A phenylalanine on a helix of the ATP synthase delta chain from Helicobacter marks the site for this 68-residue minibinder. In the starting design, two binder helices pack around its ring, while a short binder strand pairs with a target strand nearby. All structures and outcomes here come from computed predictions of the interface, and no affinity has been measured.

Target sequence: MIELIVAKYTQALKHALSPEELNQAMEALEALCALYSHPDFLAVIHSPHYPDSLKQEILECFLEDKGGKLHNLLRLLVLHKRLELLPLIYNTLKAQAQREENIYQGYLYSNQELSLEQVQQLAGQVSAHFNITLKLKALHQDKEGVRLVIPDLEVEIAFYKENYFNQLRQHILQAV

Starting binder: MHVRLSRRGGRRLARNMRERGDDVDEEVRRYADALAELLGVDDDEDYERIKVIVKLVLIIYKNFSHLL

The predicted pose of the binder on its target:
């Protein structure tokens, strides 16, 4: 399946490139993929009359010194007659990067031992409502109650063993 | 109860909620309106942050109210 082939290339790139190198590669890939909208470029890519070395040279000319390790990817795609997959590889990497930017590590403190199911349920509901991927680690605290901390979002919400709902309600009633 | 949510975290979470195309439900809106009035909030960014806080509070409460 083409999906498995594309996944192999994207995994190889993510393995070979640092996060900063991958960001630079994404910019270069965006520029290369813009060429695929040009009919003259498509005619060259799909033509059996042009050698693979010419196709690679054209793409590398647009890369100049920005490509870095992308030159290796281009060589592999040309060798395997897969140059038409470049836009799919880019779009897959872009989607994966967007999902990873929404991944947050959080901590759920409690004086009581929480089951894996309870922790996963909270993480799932927060993730769904805010369109993020929250990964929660359960930790102990001596104070009775629960505390959610998500450092990269600068979130801290703590409920201590008191009438939590009445405290919120009282704030609202004071406004009325 | 203790609540901290930065302007940056609030913007990120509020934007992500809007991109789902999912409006804040009536319960969240009602509490957020009352809190915004109580706190004298007239800034749209601060109001959006209050809605995020209320939603997070309600999610946590509903999941752990049995421990109260």
């Amino acid at each position: 399946m083409i999906e498995l082939i594309v996944a192999k290339y994207t995994q190889a790139l993510k393995h070979a490139l640092s996060p900063e190198e991958l960001n630079q590669a994404m910019e270069a890939l965006e520029a290369l993929c813009a060429l695929y909208s040009h009919p003259d470029f498509l005619a060259v890519i799909h033509s059996p009359h042009y050698p693979d070395s010419l196709k690679q040279e054209i793409l590398e000319c647009f890369l100049e010194d920005k490509g870095g390790k992308l030159h290796n990817l281009l060589r592999l795609l040309v060798l395997h007659k897969r140059l038409e997959l470049l836009p799919l590889i880019y779009n897959t990497l872009k989607a994966q990067a967007q999902r990873e930017e929404n991944i947050y590590q959080g901590y759920l403190y409690s004086n009581q031992e929480l089951s894996l199911e309870q922790v996963q349920q909270l993480a799932g509901q927060v993730s769904a409502h805010f369109n993020i991927t929250l990964k929660l680690k359960a930790l102990h605290q001596d104070k009775e109650g629960v505390r959610l901390v998500i450092p990269d979002l600068e979130v801290e919400i703590a409920f201590y063993k008191e009438n939590y709902f009445n405290q919120l309600r009282q704030h609202i009633l004071q406004a009325v | 109860m203790h609540v901290r949510l930065s302007r940056r975290g609030g913007r990120r979470l509020a934007r992500n909620m809007r991109e789902r195309g999912d409006d804040v439900d009536e319960e969240v809106r009602r509490y957020a309106d009352a809190l915004a009035e109580l706190l004298g909030v007239d800034d749209d960014e601060d109001y959006e942050r209050i809605k995020v806080i209320v939603k997070l509070v309600l999610i946590i409460y509903k999941n752990f109210s049995h421990l109260l």

Every mutation is in the binder. Each mutant is compared with the parent sequence, meaning the best design up to that point.

## Asn16Gly

Asn16, in the binder's first helix, hydrogen-bonds to the backbone of target Phe130. What happens when Asn16Gly removes its side chain?

The mutant is predicted to bind much more tightly and becomes the parent sequence. Gly16 only grazes target His129, Phe130 and Asn131, but binder Arg12 and Glu19 gain hydrogen bonds to Asn131, the arginine through the target's backbone. Losing the side chain may let the helix settle where these neighbours can reach.

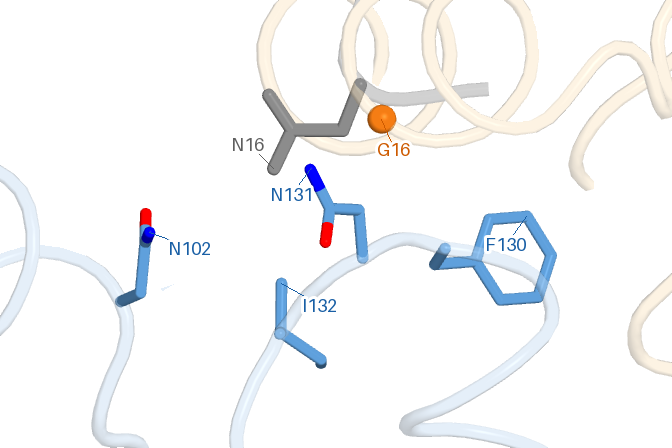
Asn16Gly near target Phe130 and Asn131, with the old side chain in gray, the new one in orange and target residues in blue. Here and below, any dashes link polar atoms that lie close in one sampled model; the description keeps to bonds found in a majority of the models.

## Ser6Leu/Ile60Val

Ser6, just past the binder's strand, hydrogen-bonds to target Glu154 through both backbone and side chain. Ile60, in the third helix, packs against target Leu148, Ile157 and Phe159. How does Ser6Leu/Ile60Val fare?

The calculation strongly disfavors it, and the parent sequence stays. Leu6 touches Glu154 without either hydrogen bond, and the shorter Val60 keeps only Phe159. Looser strand pairing, poorer hydrophobic filling or both could be responsible.

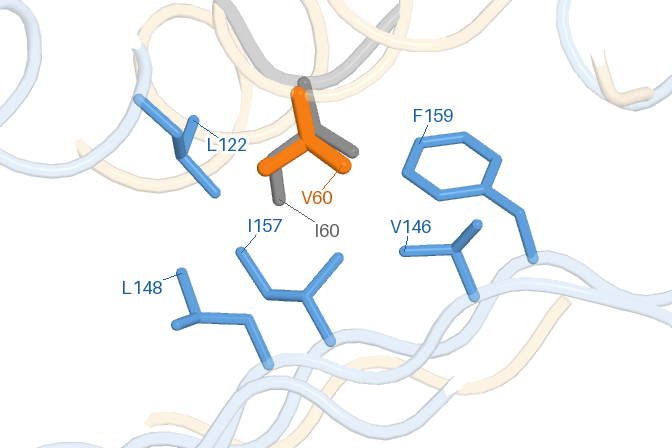
Ile60Val with target Leu148, Ile157 and Phe159.

## Leu56Ala

Leu56, in the third helix, lies against target Val126, Phe130 and Ile157. Can the methyl group left by Leu56Ala do the same job?

Predicted binding is weaker, so leucine is retained. Ala56 reaches only Phe130, and several other contacts go, including the salt bridge from binder Arg8 to target Glu154. Leucine probably suits this spot because it spans the nonpolar space between the target's helix and strand.

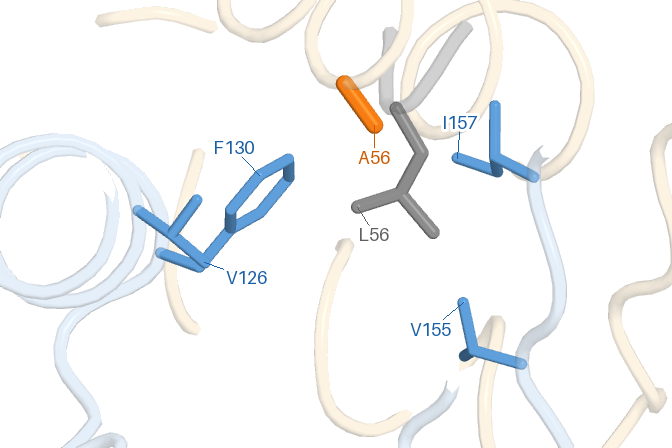
Leu56Ala among target Val126, Phe130, Val155 and Ile157.

## His2Phe/Ile59Leu

His2, on the binder's strand, rests on target Glu156 and pairs with the backbone of Ala158. Ile59, in the third helix, touches target Val126 and His129. What does His2Phe/Ile59Leu do?

This pair is predicted to be helpful, and both mutations enter the parent sequence. Phe2 preserves the histidine's contacts and adds target His171, while Leu59 packs on Gln125 and Val126. Binder Ile60 also picks up target Leu122, and binder Phe64 picks up Gln118. The third helix may sit more snugly, though neither mutation can be credited alone.

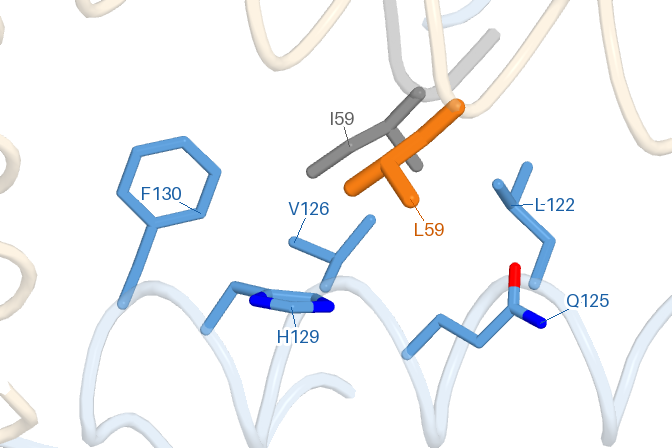
Ile59Leu beside target Gln125, Val126 and His129.

## Leu39Tyr/Leu59Asn

Leu39, in the binder's second helix, contacts target Ile172 and Leu173, and Leu59 covers target Gln125 and Val126. Will these surfaces accept the more polar side chains of Leu39Tyr/Leu59Asn?

The mutant is predicted to bind more weakly, and both leucines stay. Tyr39 holds only Ile172, while Asn59 merely brushes target Leu122, Gln125 and His129. Both positions give up nonpolar packing, a plausible cost that cannot be divided between them.

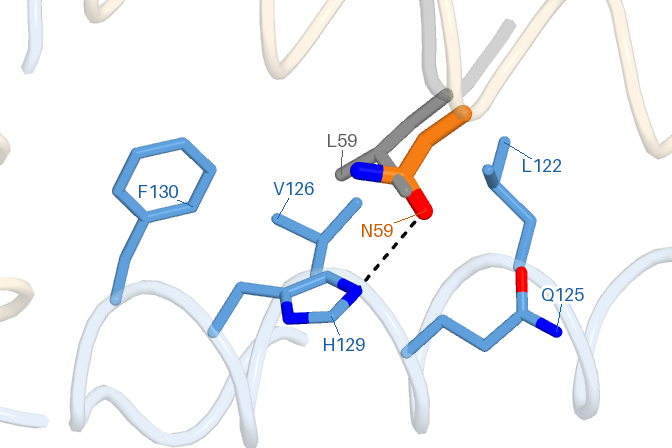
Leu59Asn with target Leu122, Gln125, Val126 and His129.

## Phe2Gln/Leu13Lys

Phe2 touches target Glu156 and His171, and Leu13, in the first helix, packs against target Phe130 and Leu153. What follows when Phe2Gln/Leu13Lys replaces both?

The pair is predicted to be very harmful and is dropped. The binder can no longer be placed reliably, so there are no new contacts to read. Putting a charged lysine against hydrophobic residues is a reasonable suspect, but the glutamine may contribute.

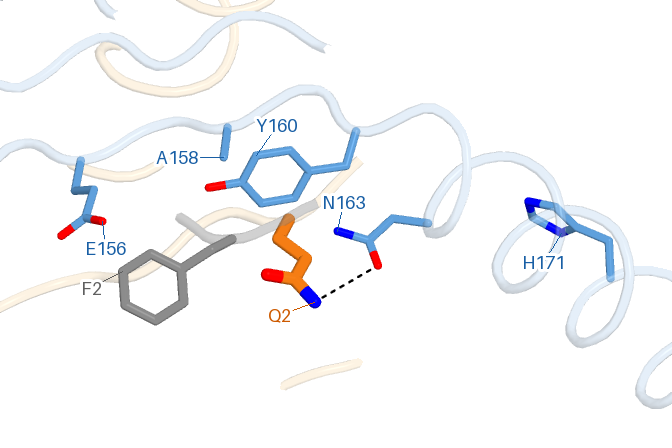
Phe2Gln with target Glu156, Ala158, Tyr160 and His171.

## Phe2His/Lys62Asn

Phe2His/Lys62Asn restores the original histidine in place of the ring that reaches target His171, and changes a third-helix lysine with no lasting target contact. Does the prediction move?

It hardly does, and the parent sequence is kept. His2 loses His171 but retains Glu156 and the backbone bond to Ala158, while Asn62 likewise finds no steady partner. This suggests that the His171 contact is dispensable.

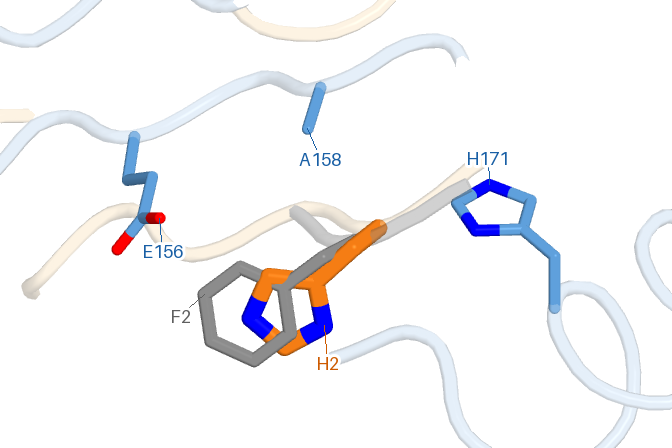
Phe2His beside target Glu156, Ala158 and His171.

## Leu13Ser/Ile53Gly

Leu13 sits on target Phe130 and Leu153, whereas Ile53, in the third helix, only skims target Leu168. How does the binder respond when Leu13Ser/Ile53Gly shrinks both?

Much weaker binding is predicted, so neither mutation is kept. Ser13 leaves Phe130 and just grazes target Tyr104, Asp152 and Leu153, while Gly53 brushes Ile157. Binder Arg12 and Glu19 lose their bonds to target Asn131. The first helix may have lost a hydrophobic anchor, although glycine could also destabilize the third.

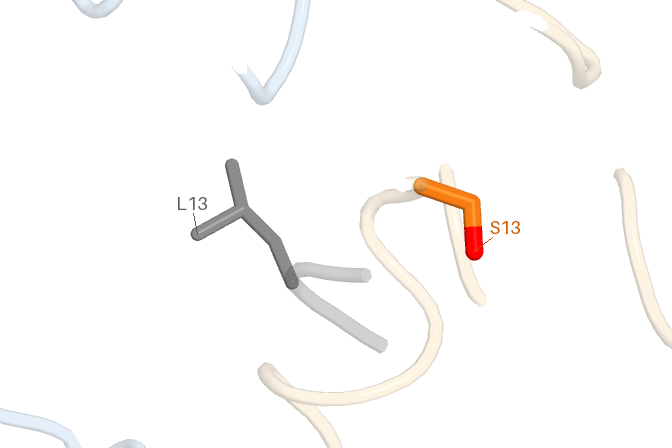
Leu13Ser with the parent binder overlaid on the mutant's pose, where no target residue is near enough to be drawn.

## Val57Met

Val57, in the third helix, packs on target Phe159. What does the longer side chain of Val57Met bring?

The mutation is predicted to be harmless but no real help, so valine remains. Met57 keeps Phe159 and adds target Ile157 and Leu168, while binder Leu68 loses target Tyr164. There appears to be room for either hydrophobic residue, and additional contacts need not improve a design.

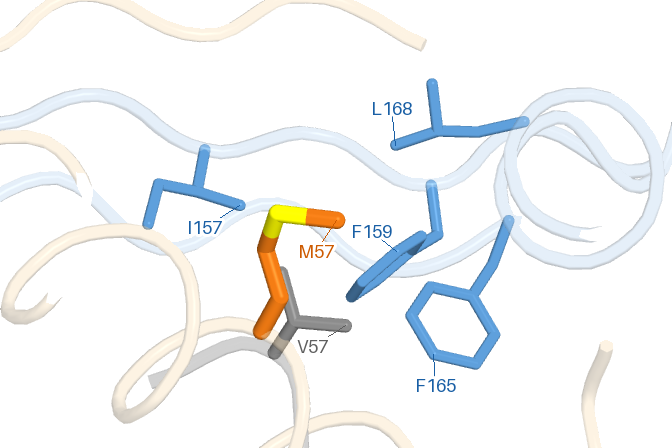
Val57Met among target Ile157, Phe159, Phe165 and Leu168.

## Met17Arg

Met17, in the first helix, rests on target Phe130. Can Met17Arg supply an equally suitable long side chain?

The calculation disfavors arginine, leaving methionine in place. Arg17 touches both His129 and Phe130, but the bonds from binder Arg12 and Glu19 to target Asn131 disappear, as does the one from binder Arg20 to target Ala128. New bonds form to target Tyr104 and His129, apparently without compensating. Accommodating the bulky, charged tip may shift the helix.

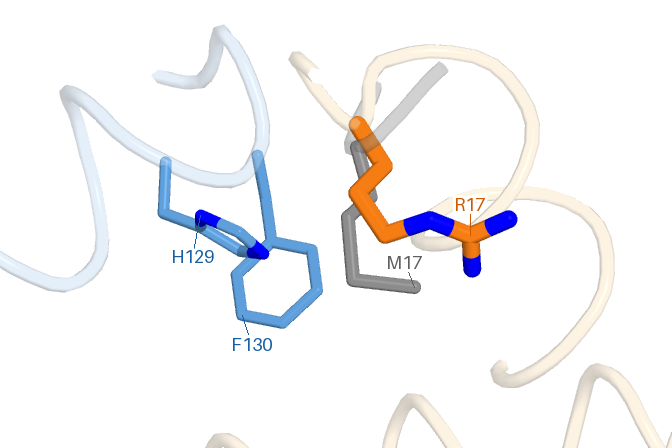
Met17Arg next to target His129 and Phe130.

## Asp22Asn

Asp22, in the loop after the first helix, touches and hydrogen-bonds to target His129. Does it matter that Asp22Asn removes its charge?

Predicted binding is essentially unchanged, and the parent sequence keeps aspartate. Asn22 still lies against His129 and now bonds to its backbone. A neutral polar group seems to serve about as well here.

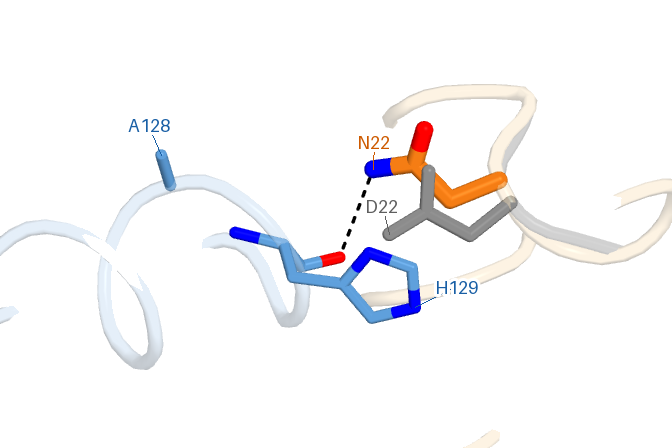
Asp22Asn near target Ala128 and His129.

## Phe2His/Arg20Tyr

Arg20, in the first helix, hydrogen-bonds to target Asn131 and the backbone of Ala128, while Phe2 lies on target Glu156 and His171. What is the effect of Phe2His/Arg20Tyr?

The calculation rates the mutant about level with the parent sequence, which stays. Tyr20 packs on Ala128 and His129 without the arginine's hydrogen bonds, and His2 keeps just its backbone bond to Ala158. Aromatic packing may make up for the lost bonds, or they may contribute little.

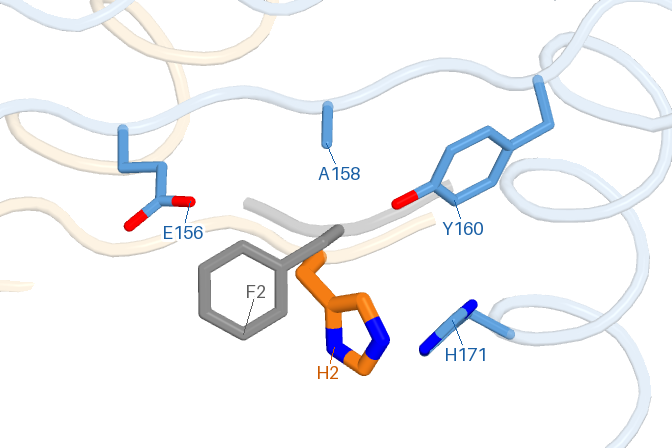
Phe2His with target Glu156, Ala158, Tyr160 and His171.

## Ser6Lys/Phe64Val

Ser6 bonds to target Glu154, and Phe64, in the third helix, nestles among target Leu108, Leu114, Gln118, Leu122 and Val146. Where does Ser6Lys/Phe64Val leave the design?

It is predicted to bind far more weakly and is set aside. Lys6 keeps the backbone bond to Glu154 but loses the side-chain one, forming no salt bridge despite its charge. Val64 reaches only Val146. An underfilled hydrophobic pocket is a likely cause, though the serine's loss may also matter.

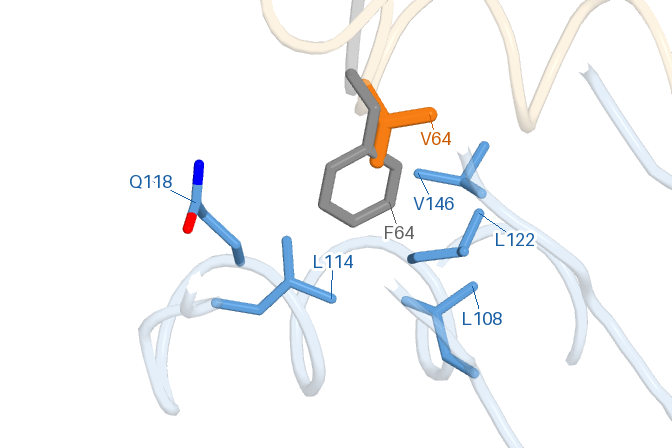
Phe64Val with target Leu108, Leu114, Gln118, Leu122 and Val146.

## Leu5Arg

Leu5, on the binder's strand, makes only glancing contact with target Leu153, Glu154 and Val155. What happens when Leu5Arg places a positive charge there?

The mutation is predicted to be severely harmful, so leucine stays. Arg5 just brushes Glu154, and neighbouring binder Ser6 loses both its hydrogen bonds to that residue. Leucine may hold the strand in position for pairing, a role that its light target contacts would not reveal.

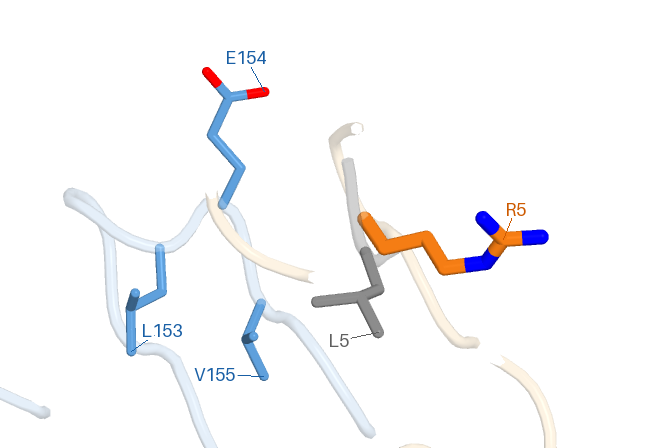
Leu5Arg beside target Leu153, Glu154 and Val155.

## Phe2His/Arg12Glu

Arg12, in the first helix, packs on target Leu153 and hydrogen-bonds to Asn102 and the backbone of Asn131. Phe2 contacts target Glu156 and His171. How does Phe2His/Arg12Glu compare?

Binding is predicted to weaken, and the parent sequence stands. His2 keeps its Ala158 bond and now touches target Tyr160. Glu12 retains Leu153 but neither hydrogen bond, consistent with a shorter side chain that lacks arginine's donor groups. Since the other mutants carrying Phe2His changed little, Arg12Glu is the likelier cause.

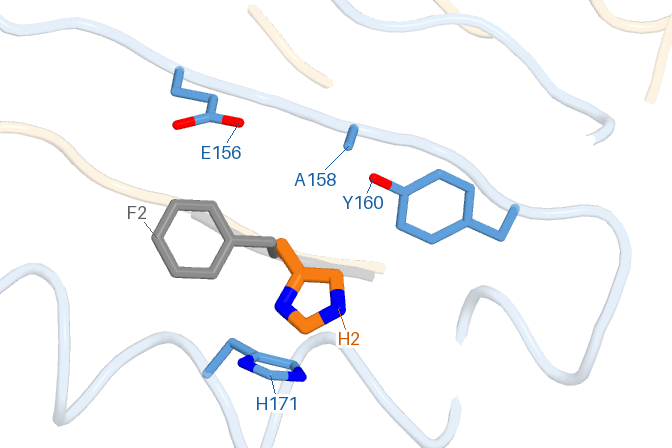
Phe2His near target Glu156, Ala158, Tyr160 and His171.

The best design overall carries His2Phe/Asn16Gly/Ile59Leu. It has a confidently modelled interface and is predicted to bind much more tightly than the starting binder.

Final binder: MFVRLSRRGGRRLARGMRERGDDVDEEVRRYADALAELLGVDDDEDYERIKVIVKLVLLIYKNFSHLL

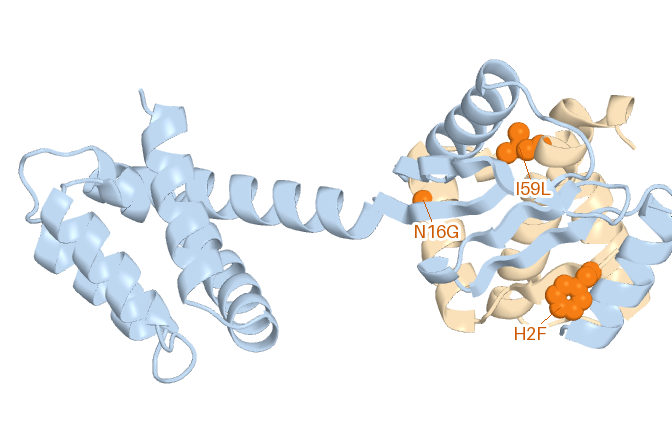
The final complex, with the target in pale blue, the binder in pale orange and side chains that differ from the start as orange spheres.

For this target, the predictions favor hydrophobic side chains around its Phe130, supplied by binder Leu13, Met17 and Leu56. Binder Leu59, Ile60 and the large ring of Phe64 continue that packing toward target Leu122 and Val146, while Leu39 covers target Ile172 and Leu173. The calculation disfavors shrinking these residues or making them polar, although only positions 17 and 56 were changed alone.

The predictions also favor intact strand pairing along target Glu154 to Ala158, with leucine at binder position 5 and probably serine at 6. Near target Asn131, they prefer glycine to asparagine at binder position 16 and probably arginine to glutamate at 12. Binder positions 2, 20, 22, 57 and 62 appear to allow some variation. The clearest things to avoid, by these predictions, are arginine at position 5 or 17 and a side chain as small as alanine at 56.